# Substitutions in an antibody Fv against an EthD domain-containing protein

The target is an EthD domain-containing protein from Herpotrichiellaceae, possibly one domain of it: MSAGRQPYIRISIFIKRKPGTSSEEFHTHWSGVHADVVRSLPGYLHLCKRYTQFHALPEYQDQEKVMGLPVLPFDGIVEIWIESVDKYVRHVSQEDIVKALAADEQQFMTREDAFIMVGYETLEIGEPVPGFA

The starting binder is an antibody Fv: VH: EVKLVESGGDLVKPGGSLKLSCAASGFTFSKSIMSWVRQTPDKRLEWVATITRSSGITYYPDSVKGRFTISRDNAKNTLYLQIDSLKSEDTAIYFCARQGKDGSYDYWGQGTSVTVSS VL: DIVMTQSPATLSVTPGDRVSLSCRASQTVEKDLHWYQQKSHESPRLLIKFASELESGIPSRFSGSGSGSDFTLSINSVEPEDVGVYYCQNWFYFPLTFGGGTKLEIK

Folding the sequences together gives this model.
């Protein structure tokens, strides 16, 4: 039958670009500069089993609806796969990590407008993420 | 071939200042995280600074915070370390190191010697 | 700050010996620990990443094991060129800290 529930908890954080920032500036900074900040964090690669960035396509974001459904008012979604919410939160709550992330985030996004969803995946069609076991 | 060459080490008096440089070649410097690591006379290794690719984010241990400033010039492929208010415990060989994507220091320069003595 | 404690401070061996170098962290660093070798008058060289992943170009006689707070670097048959100082490095918490080193020498 299906492969069922996949390993790890997934955290999805929905983010909006900073007012006055072009779409190009937002996506370029996020995938380049901000991703580099994330890579600079000690312990992160151990705790975060997979990190992806979903970049909303501007041509669809400018529409009111796609496929008959309202478009979400976000410019991107960071996707994080972890073993434990408590362990992850405790680690990223270190002062130097909080300061580094906040300092870079204020350059390209609006933190107070972000939304979060925490869950798990079930694989119904397709192949598991490589390396997940 | 990746190459890192440090310079600017000298003999200085306590309270003095010094600016170290690291010339980089053989890789895309502007896309790399860079660090300074020092080796004291007793052979201990101490991390002293890290800078992300865009110069926006820097990290320091408390022992040098406020006295040391890491910076980079991506157009010149050069990493810098400004060291102020020098103390005798800052005496060390200072290495420039490239941080790999996994957080390890995969390339190190030959080091430049800083001696703080009255 | 995480203290990385290496033992022994000095290890004198005969070529061909199997040796083990210990690194102990004051708190868990999970598997986020790297090992370096420094030969006389040289800069450190990366040997092992994430406790057990051998860096490209490093001889297979080197291996690493452990997780949490206790880690071991092993050399299954010491060669004369292995003389030097070996350091472990915490990559789990700021500040990034190194062990005090283990000096490997030939009798």
């Amino acid at each position: 039958m299906s492969a069922g529930r996949q390993p790890y908890i997934r955290i999805s954080i929905f983010i909006k670009r900073k007012p006055g920032t072009s779409s190009e500036e937002f996506h370029t900074h996020w995938s380049g500069v901000h991703a580099d900040v994330v890579r600079s964090l000690p312990g992160y690669l151990h705790l975060c089993k997979r990190y992806t960035q979903f970049h909303a396509l501007p041509e669809y974001q400018d529409q009111e609806k796609v496929m008959g459904l309202p478009v979400l008012p976000f410019d991107g979604i960071v996707e994080i796969w972890i073993e434990s919410v408590d362990k992850y939160v405790r680690h990223v709550s270190q002062e130097d990590i909080v300061k580094a992330l906040a300092a870079d985030e204020q350059q390209f996004m609006t933190r107070e407008d972000a939304f979060i969803m925490v869950g798990y995946e079930t694989l119904e069609i397709g192949e598991p993420v490589p390396g997940f076991a | 071939e990746v190459k890192l060459v440090e310079s600017g080490g000298d003999l200085v008096k306590p309270g003095g200042s010094l600016k170290l440089s690291c010339a980089a070649s053989g890789f895309t410097f502007s896309k790399s995280i860079m660090s300074w690591v020092r080796q004291t006379p007793d052979k201990r290794l101490e991390w002293v600074a890290t800078i992300t690719r865009s110069s926006g984010i820097t990290y320091y241990p408390d022992s040098v915070k406020g006295r040391f400033t890491i910076s980079r010039d991506n157009a010149k492929n050069t990493l810098y370390l400004q060291i102020d208010s020098l103390k005798s415990e800052d005496t060390a060989i200072y290495f420039c190191a490239r941080q790999g994507k996994d957080g390890s220091y995969d390339y190190w320069g030959q080091g430049t010697s800083v001696t703080v003595s009255s | 700050d995480i203290v990385m404690t290496q033992s022994p401070a000095t290890l004198s061996v005969t070529p061909g010996d199997r040796v083990s170098l210990s690194c102990r962290a004051s708190q868990t660093v999970e598997k986020d620990l790297h090992w370096y070798q420094q030969k006389s008058h040289e800069s450190p060289r990366l040997l092992i990443k994430f406790a057990s992943e051998l860096e490209s170009g490093i001889p297979s006689r080197f291996s690493g094991s452990g997780s949490g707070s206790d880690f071991t670097l092993s050399i299954n048959s010491v060669e004369p060129e292995d003389v030097g100082v070996y350091y472990c490095q915490n990559w789990f918490y700021f500040p990034l800290t190194f062990g005090g080193g283990t000096k490997l020498e030939i009798k």

Binder residues carry H: (heavy chain) or L: (light chain), and target residues have no prefix. Numbering is sequential along each chain. All structures and binding effects here are inferred by computation, and none is measured.

The site is mostly helical. The heavy chain, mainly through CDR-H2, meets V33, D36, V37, R39 and S40, and reaches across to A100, A103 and D104. CDR-L3 covers the L41–P42–G43 loop along with L47, H91, Q94, D96 and I97, while CDR-L1 faces H46 and K87. The starting design is the first running best.

## 1. L:Y93F

My read of the prediction for L:Y93F is that affinity probably does not change. This CDR-L3 ring lies against H91 and Q94 with or without its hydroxyl, which appears dispensable in this pose. Tyrosine stays.

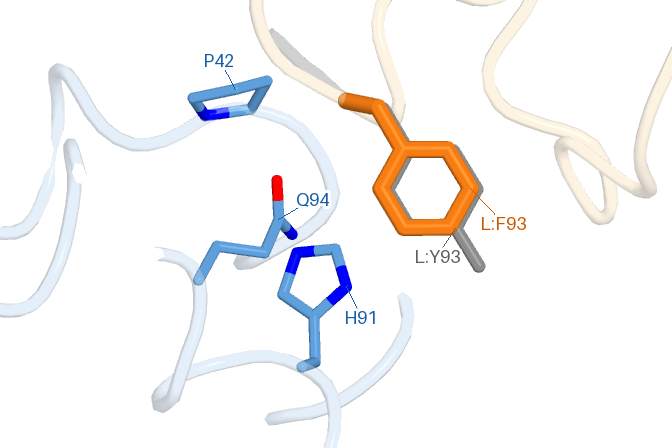
L:Y93F near P42, H91 and Q94, with the old side chain in gray, the new one in orange and target residues in blue. These views use one predicted model apiece and draw its polar contacts as dashes; the discussion ignores those that don't recur across predictions.

## 2. H:R53K, H:Q99G, L:F92D

Compared with the running best, H:R53K, H:Q99G and L:F92D together produce much looser predicted binding. In CDR-L3, aspartate keeps the backbone hydrogen bond to H91 but loses the ring's contacts with G43, L47 and H91. The CDR-H2 lysine still pairs with D36, though the backbone hydrogen bond to it and the G32 contact disappear. H:Q99 in CDR-H3 only grazes R39 and S40, and glycine makes no lasting contact. Losing the ring is a plausible cost, but these substitutions cannot be separated.

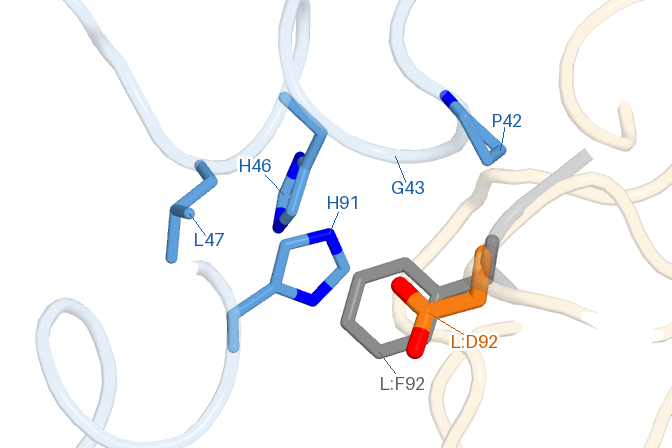
L:F92D beside G43, H46, L47 and H91.

## 3. H:K31R, L:K31G, L:F50L

Per the model, combining H:K31R, L:K31G and L:F50L probably leaves recognition of the target intact. Both CDR1 lysines are peripheral, the heavy one brushing D36 and the light one H46, so there is little to lose. The CDR-L2 leucine settles against L45 and H46, and L:D32 replaces L:E30 as a hydrogen-bond partner of H46. None is carried forward.

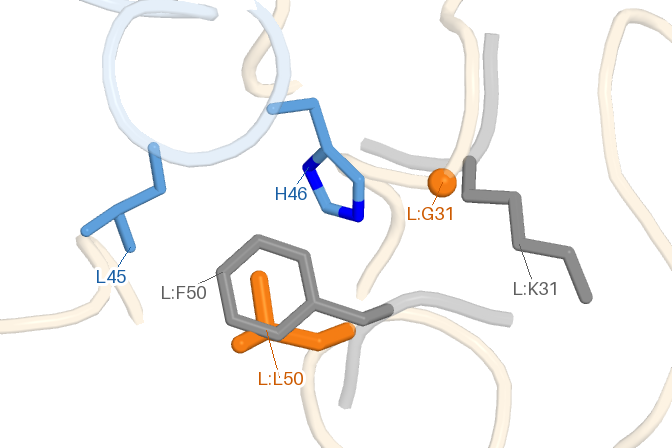
L:F50L and L:K31G near L45 and H46.

## 4. H:I57Y, L:F94W

Per the model, H:I57Y with L:F94W probably boosts affinity for the target. The CDR-H2 tyrosine keeps contact with V37 and D104, trades A100 and A103 for V33, and hydrogen-bonds to D104, which isoleucine's side chain cannot do. The CDR-L3 tryptophan retains P42, D96 and I97 and extends to A100. Either or both may supply the gain, which comes despite a lost salt bridge between framework H:K65 and D96. This variant becomes the running best.

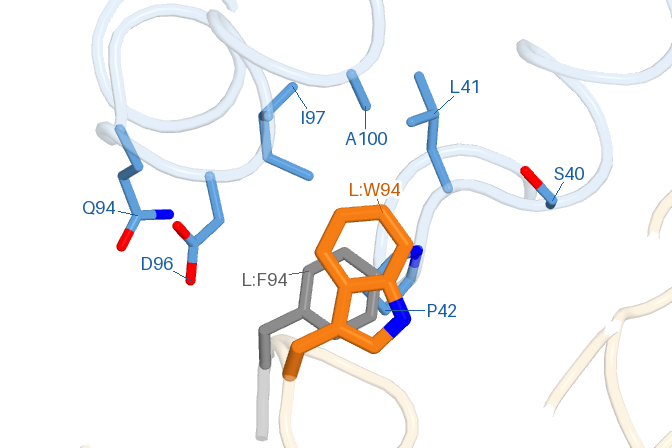
L:F94W among P42, D96, I97 and A100.

## 5. H:I33D, L:Y93L

H:I33D with L:Y93L has no evident effect on predicted binding. In CDR-H1, aspartate gives up isoleucine's contacts with D36 and R39 and merely skims S40. Leucine loses the hydrogen bond that L:Y93 now makes to the D96 backbone, but keeps Q94 and I97 and adds H91. A new hydrogen bond from H:S54 to D36 may offset some losses. The running best stands.

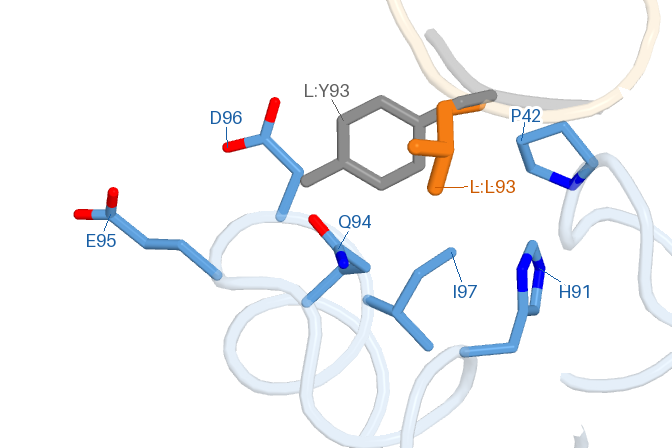
L:Y93L beside H91, Q94, D96 and I97.

## 6. L:L96D

Carrying L:L96D, the binder is predicted to bind less well than the running best. This CDR-L3 leucine rests against P42, whereas aspartate has no stable target contact. A carboxylate likely suits the nonpolar proline ring poorly, and this position typically also lies near the junction of the two antibody domains. Leucine stays.

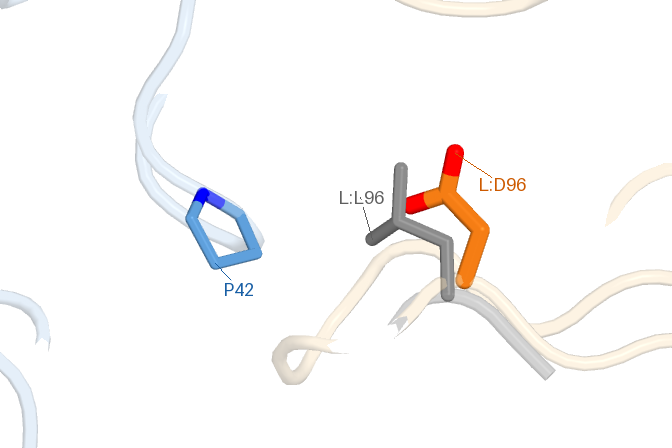
L:L96D next to P42.

## 7. H:T58S

My read on H:T58S is that modelled affinity is probably no different. Although both its CDR-H2 neighbours reach the target, neither threonine nor serine does so consistently, and removing a methyl group seems to matter little. Threonine stays.

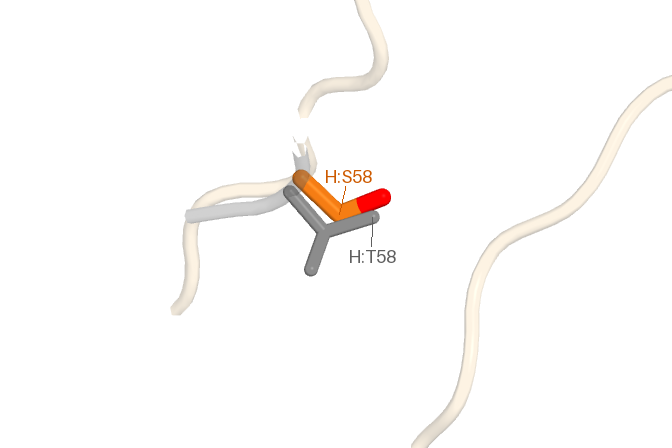
H:T58S, with no target residue close enough to draw.

## 8. L:E53T

L:E53T produces tighter predicted binding than the running best. Neither side chain at this CDR-L2 position holds a target contact, so direct contacts do not explain the gain. Elsewhere, L:D32 gains a hydrogen bond to the G43 backbone, L:E30 meets H46 and L:F92 meets G43, while a few other contacts fade. Removing the charge may let the light chain settle differently. This variant becomes the running best.

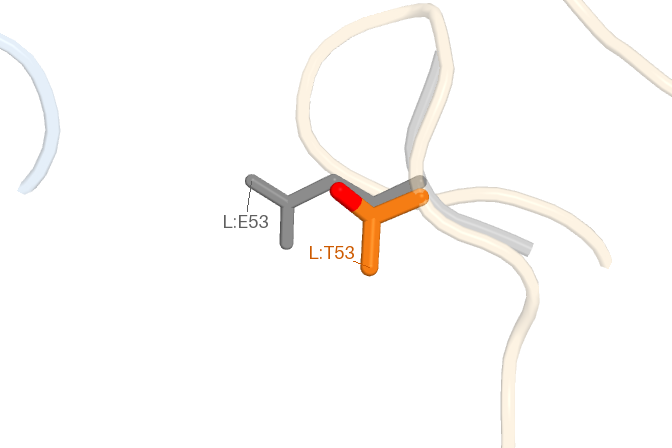
L:E53T, with no target residue in drawing range.

## 9. H:R53K

Per the model, H:R53K on its own probably impairs recognition of the target. Lysine keeps the backbone hydrogen bond to D36 and stays close to the like-charged R39, but the salt bridge with D36 is lost. Lysine does form that bridge in variant 2, so arginine's longer, broader head may simply hold it more reliably. Arginine stays.

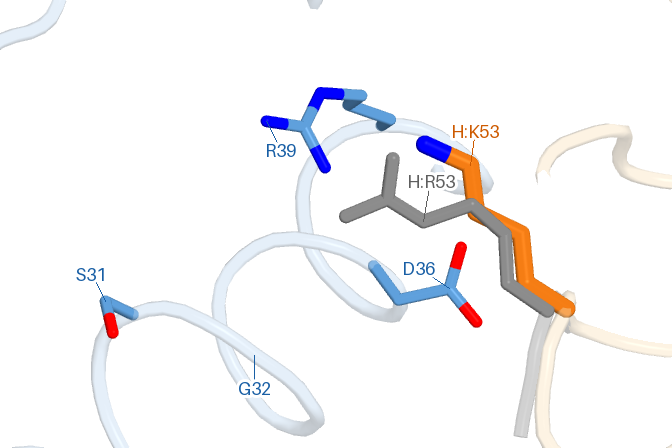
H:R53K near G32, D36 and R39.

## 10. H:I33R, H:T52I, H:D102E

Per the model, the set H:I33R, H:T52I and H:D102E probably lowers affinity for the target. The new arginine forms a salt bridge with D36 but also approaches the positive R39. Isoleucine in CDR-H2 adds V37 to threonine's D36 contact, and CDR-H3 position 102 stays at the fringe of L45. Meanwhile, hydrogen bonds from H:Y59 to S40 and from L:D32 to G43 vanish. The added contacts apparently fail to compensate, and the set is dropped.

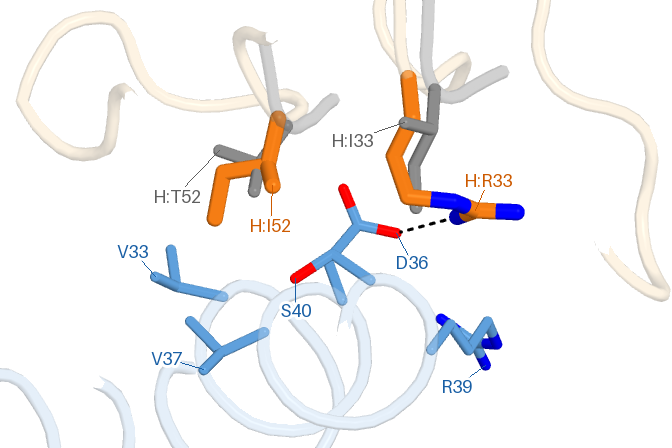
H:I33R and H:T52I facing D36, V37, R39 and S40.

## 11. H:I33R

H:I33R alone weakens predicted binding. Arginine touches R39 and S40 as isoleucine does, this time without a salt bridge. Three binder residues lose hydrogen bonds: H:Y59 to S40, H:Q99 to the R39 backbone and L:D32 to the G43 backbone. Since aspartate is tolerated in variant 5, the trouble may be a long, positive side chain beside R39. Isoleucine stays.

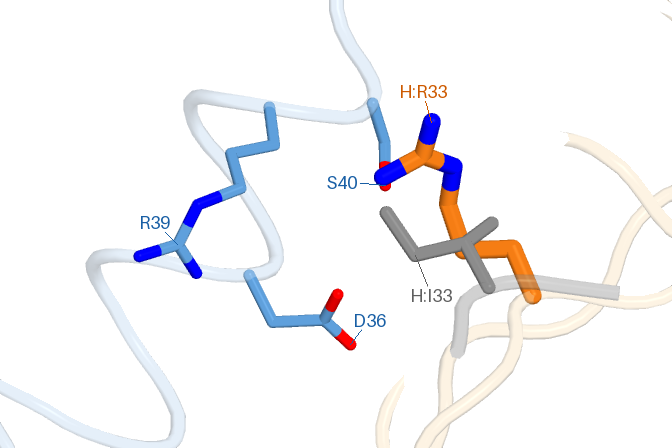
H:I33R near D36, R39 and S40.

## 12. H:T52I

With H:T52I alone, the binder's expected binding falls below that of the running best. Isoleucine touches D36 as threonine does, but H:R53 loses its backbone hydrogen bond to D36, H:Y57 leaves V37 and H:Y59 stops hydrogen-bonding to S40. A larger, wholly nonpolar group next to D36 may unsettle CDR-H2. The substitution is dropped.

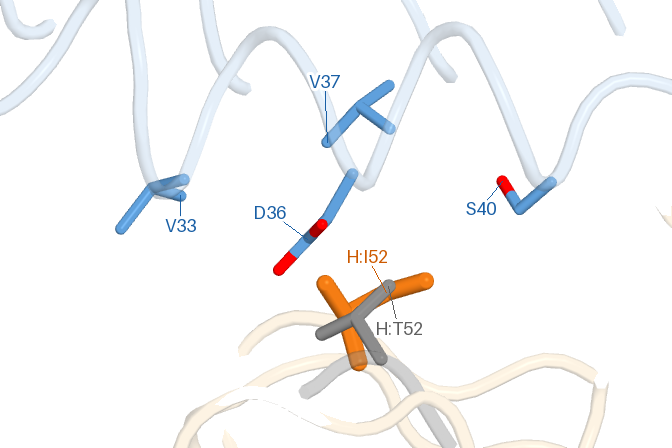
H:T52I near V33, D36, V37 and S40.

## 13. L:W94L

My read on L:W94L is a probable large loss in predicted affinity. Leucine still reaches P42 and D96 but falls short of I97 and A100. H:Y57 also loses V37 and its hydrogen bond to D104. The broad indole seems to span the gap between the P42 loop and the I97 helix, perhaps steadying the heavy chain too. Tryptophan stays.

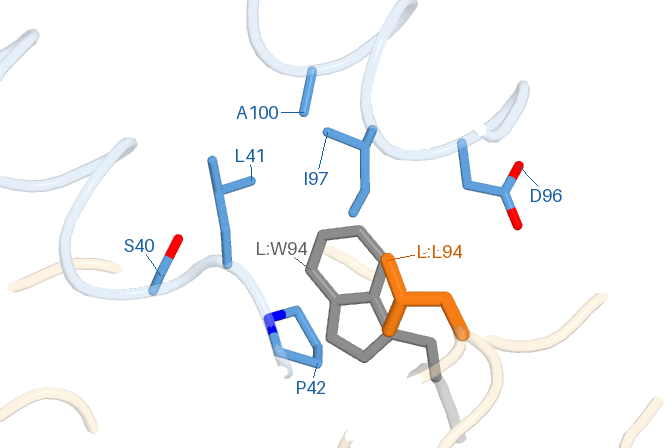
L:W94L among P42, D96, I97 and A100.

## 14. H:T52D, H:G103D, L:F92W

Together, H:T52D, H:G103D and L:F92W produce tighter modelled binding than the running best. Tryptophan covers G43, H46, L47 and H91 as phenylalanine does, and its backbone hydrogen bond moves from G43 to H91. In CDR-H3, H:D103 rests against L45, which glycine hardly reaches. H:D52 sits near the like-charged D36, which would normally be a cost, and the H:Y59 hydrogen bond to S40 is lost. Fuller packing may outweigh these drawbacks, but no substitution can be credited alone. All three enter the running best.

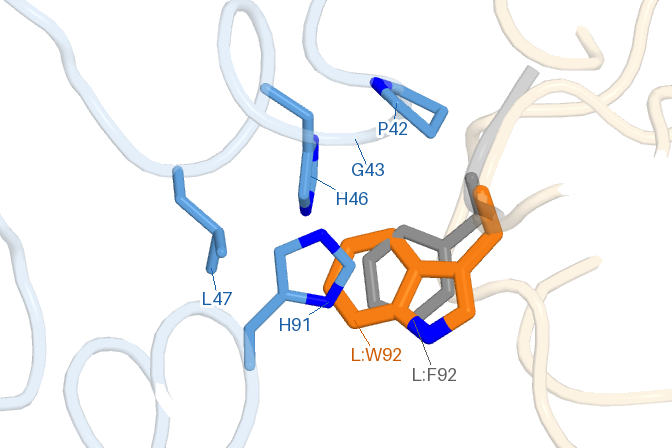
L:F92W beside G43, H46, L47 and H91.

## 15. H:R53D, H:S54R, L:L96Y

Per the model, the trio H:R53D, H:S54R and L:L96Y probably impairs recognition severely. The variant has no reliable bound arrangement, so its contacts are unknown. In the running best, H:R53 pairs with D36, H:S54 grazes V33 and D36, and L:L96 just reaches P42. A second carboxylate beside H:D52 could repel D36, and either larger side chain could crowd the interface. None is kept.

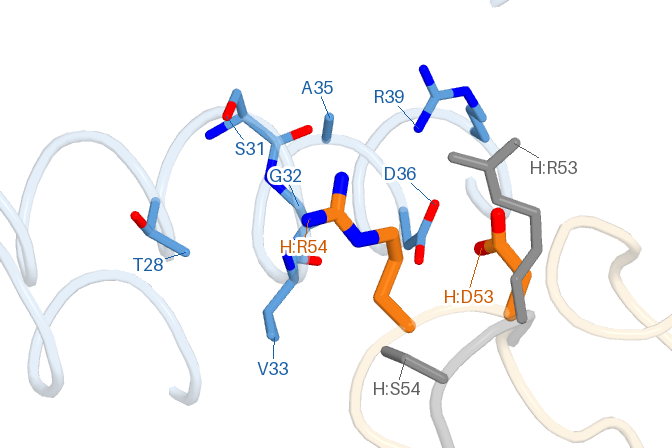
H:S54R and H:R53D near V33, D36 and R39, with the variant laid onto the earlier design's pose.

## 16. H:Y59R, H:D102E, L:F50T

Per the model, H:Y59R, H:D102E and L:F50T together probably lower affinity. Arginine leaves S40 for a salt bridge with D96, and nearby H:Y57 loses V33, A103 and its hydrogen bond to D104. Threonine gives up phenylalanine's contact with L45, while position 102 remains marginal. The new ion pair apparently does not repay these losses, though the blame cannot be apportioned. The running best stands.

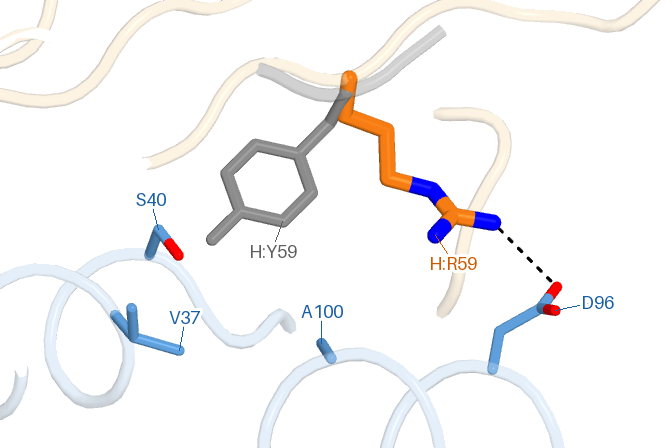
H:Y59R near V37, S40, D96 and A100.

## The final design

Variant 14 is the best overall, with a confidently modelled interface and much better predicted binding than the start. It carries H:T52D, H:I57Y, H:G103D, L:E53T, L:F92W and L:F94W.

Final sequences: VH: EVKLVESGGDLVKPGGSLKLSCAASGFTFSKSIMSWVRQTPDKRLEWVATIDRSSGYTYYPDSVKGRFTISRDNAKNTLYLQIDSLKSEDTAIYFCARQGKDDSYDYWGQGTSVTVSS VL: DIVMTQSPATLSVTPGDRVSLSCRASQTVEKDLHWYQQKSHESPRLLIKFASTLESGIPSRFSGSGSGSDFTLSINSVEPEDVGVYYCQNWWYWPLTFGGGTKLEIK

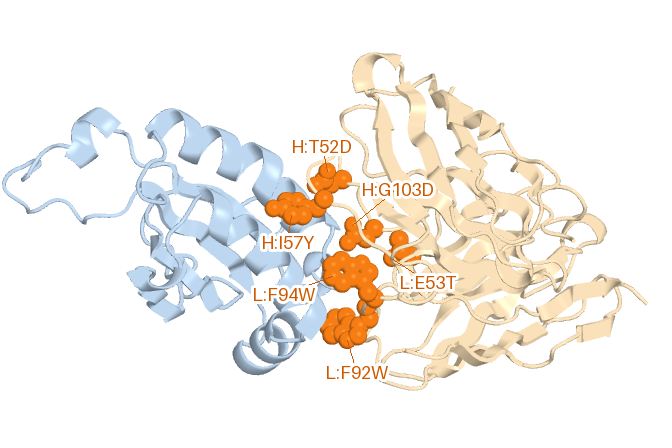
The final complex, with the target in pale blue, the binder in pale orange and side chains that differ from the start as orange spheres.

## What this target wants

The predictions favor large aromatics in CDR-L3. L:W94 spans L41, P42, D96, I97 and A100, and has the clearest support from a single substitution. L:W92 covers G43, H46, L47 and H91, with L:W91 beside it on P42 and G43. Light position 93 is more forgiving, accepting phenylalanine or leucine.

In CDR-H2, they favor H:R53 paired with D36, and H:Y57 lying against V33 and V37 while hydrogen-bonding to D104. Heavy position 52 appears to suit a small polar or acidic residue. Around the edge, the best design retains H:Y59 at S40, L:F50 at L45 and L:E30 paired with K87, and neutral L:T53 is preferred to glutamate without touching the target. The benefits of H:D52, H:Y57, H:D103 and L:W92 are seen only in combinations.

The predictions argue against L:W94L, L:L96D, H:I33R, H:T52I and even the conservative H:R53K. They also caution against trading established packing and hydrogen bonds for a new salt bridge.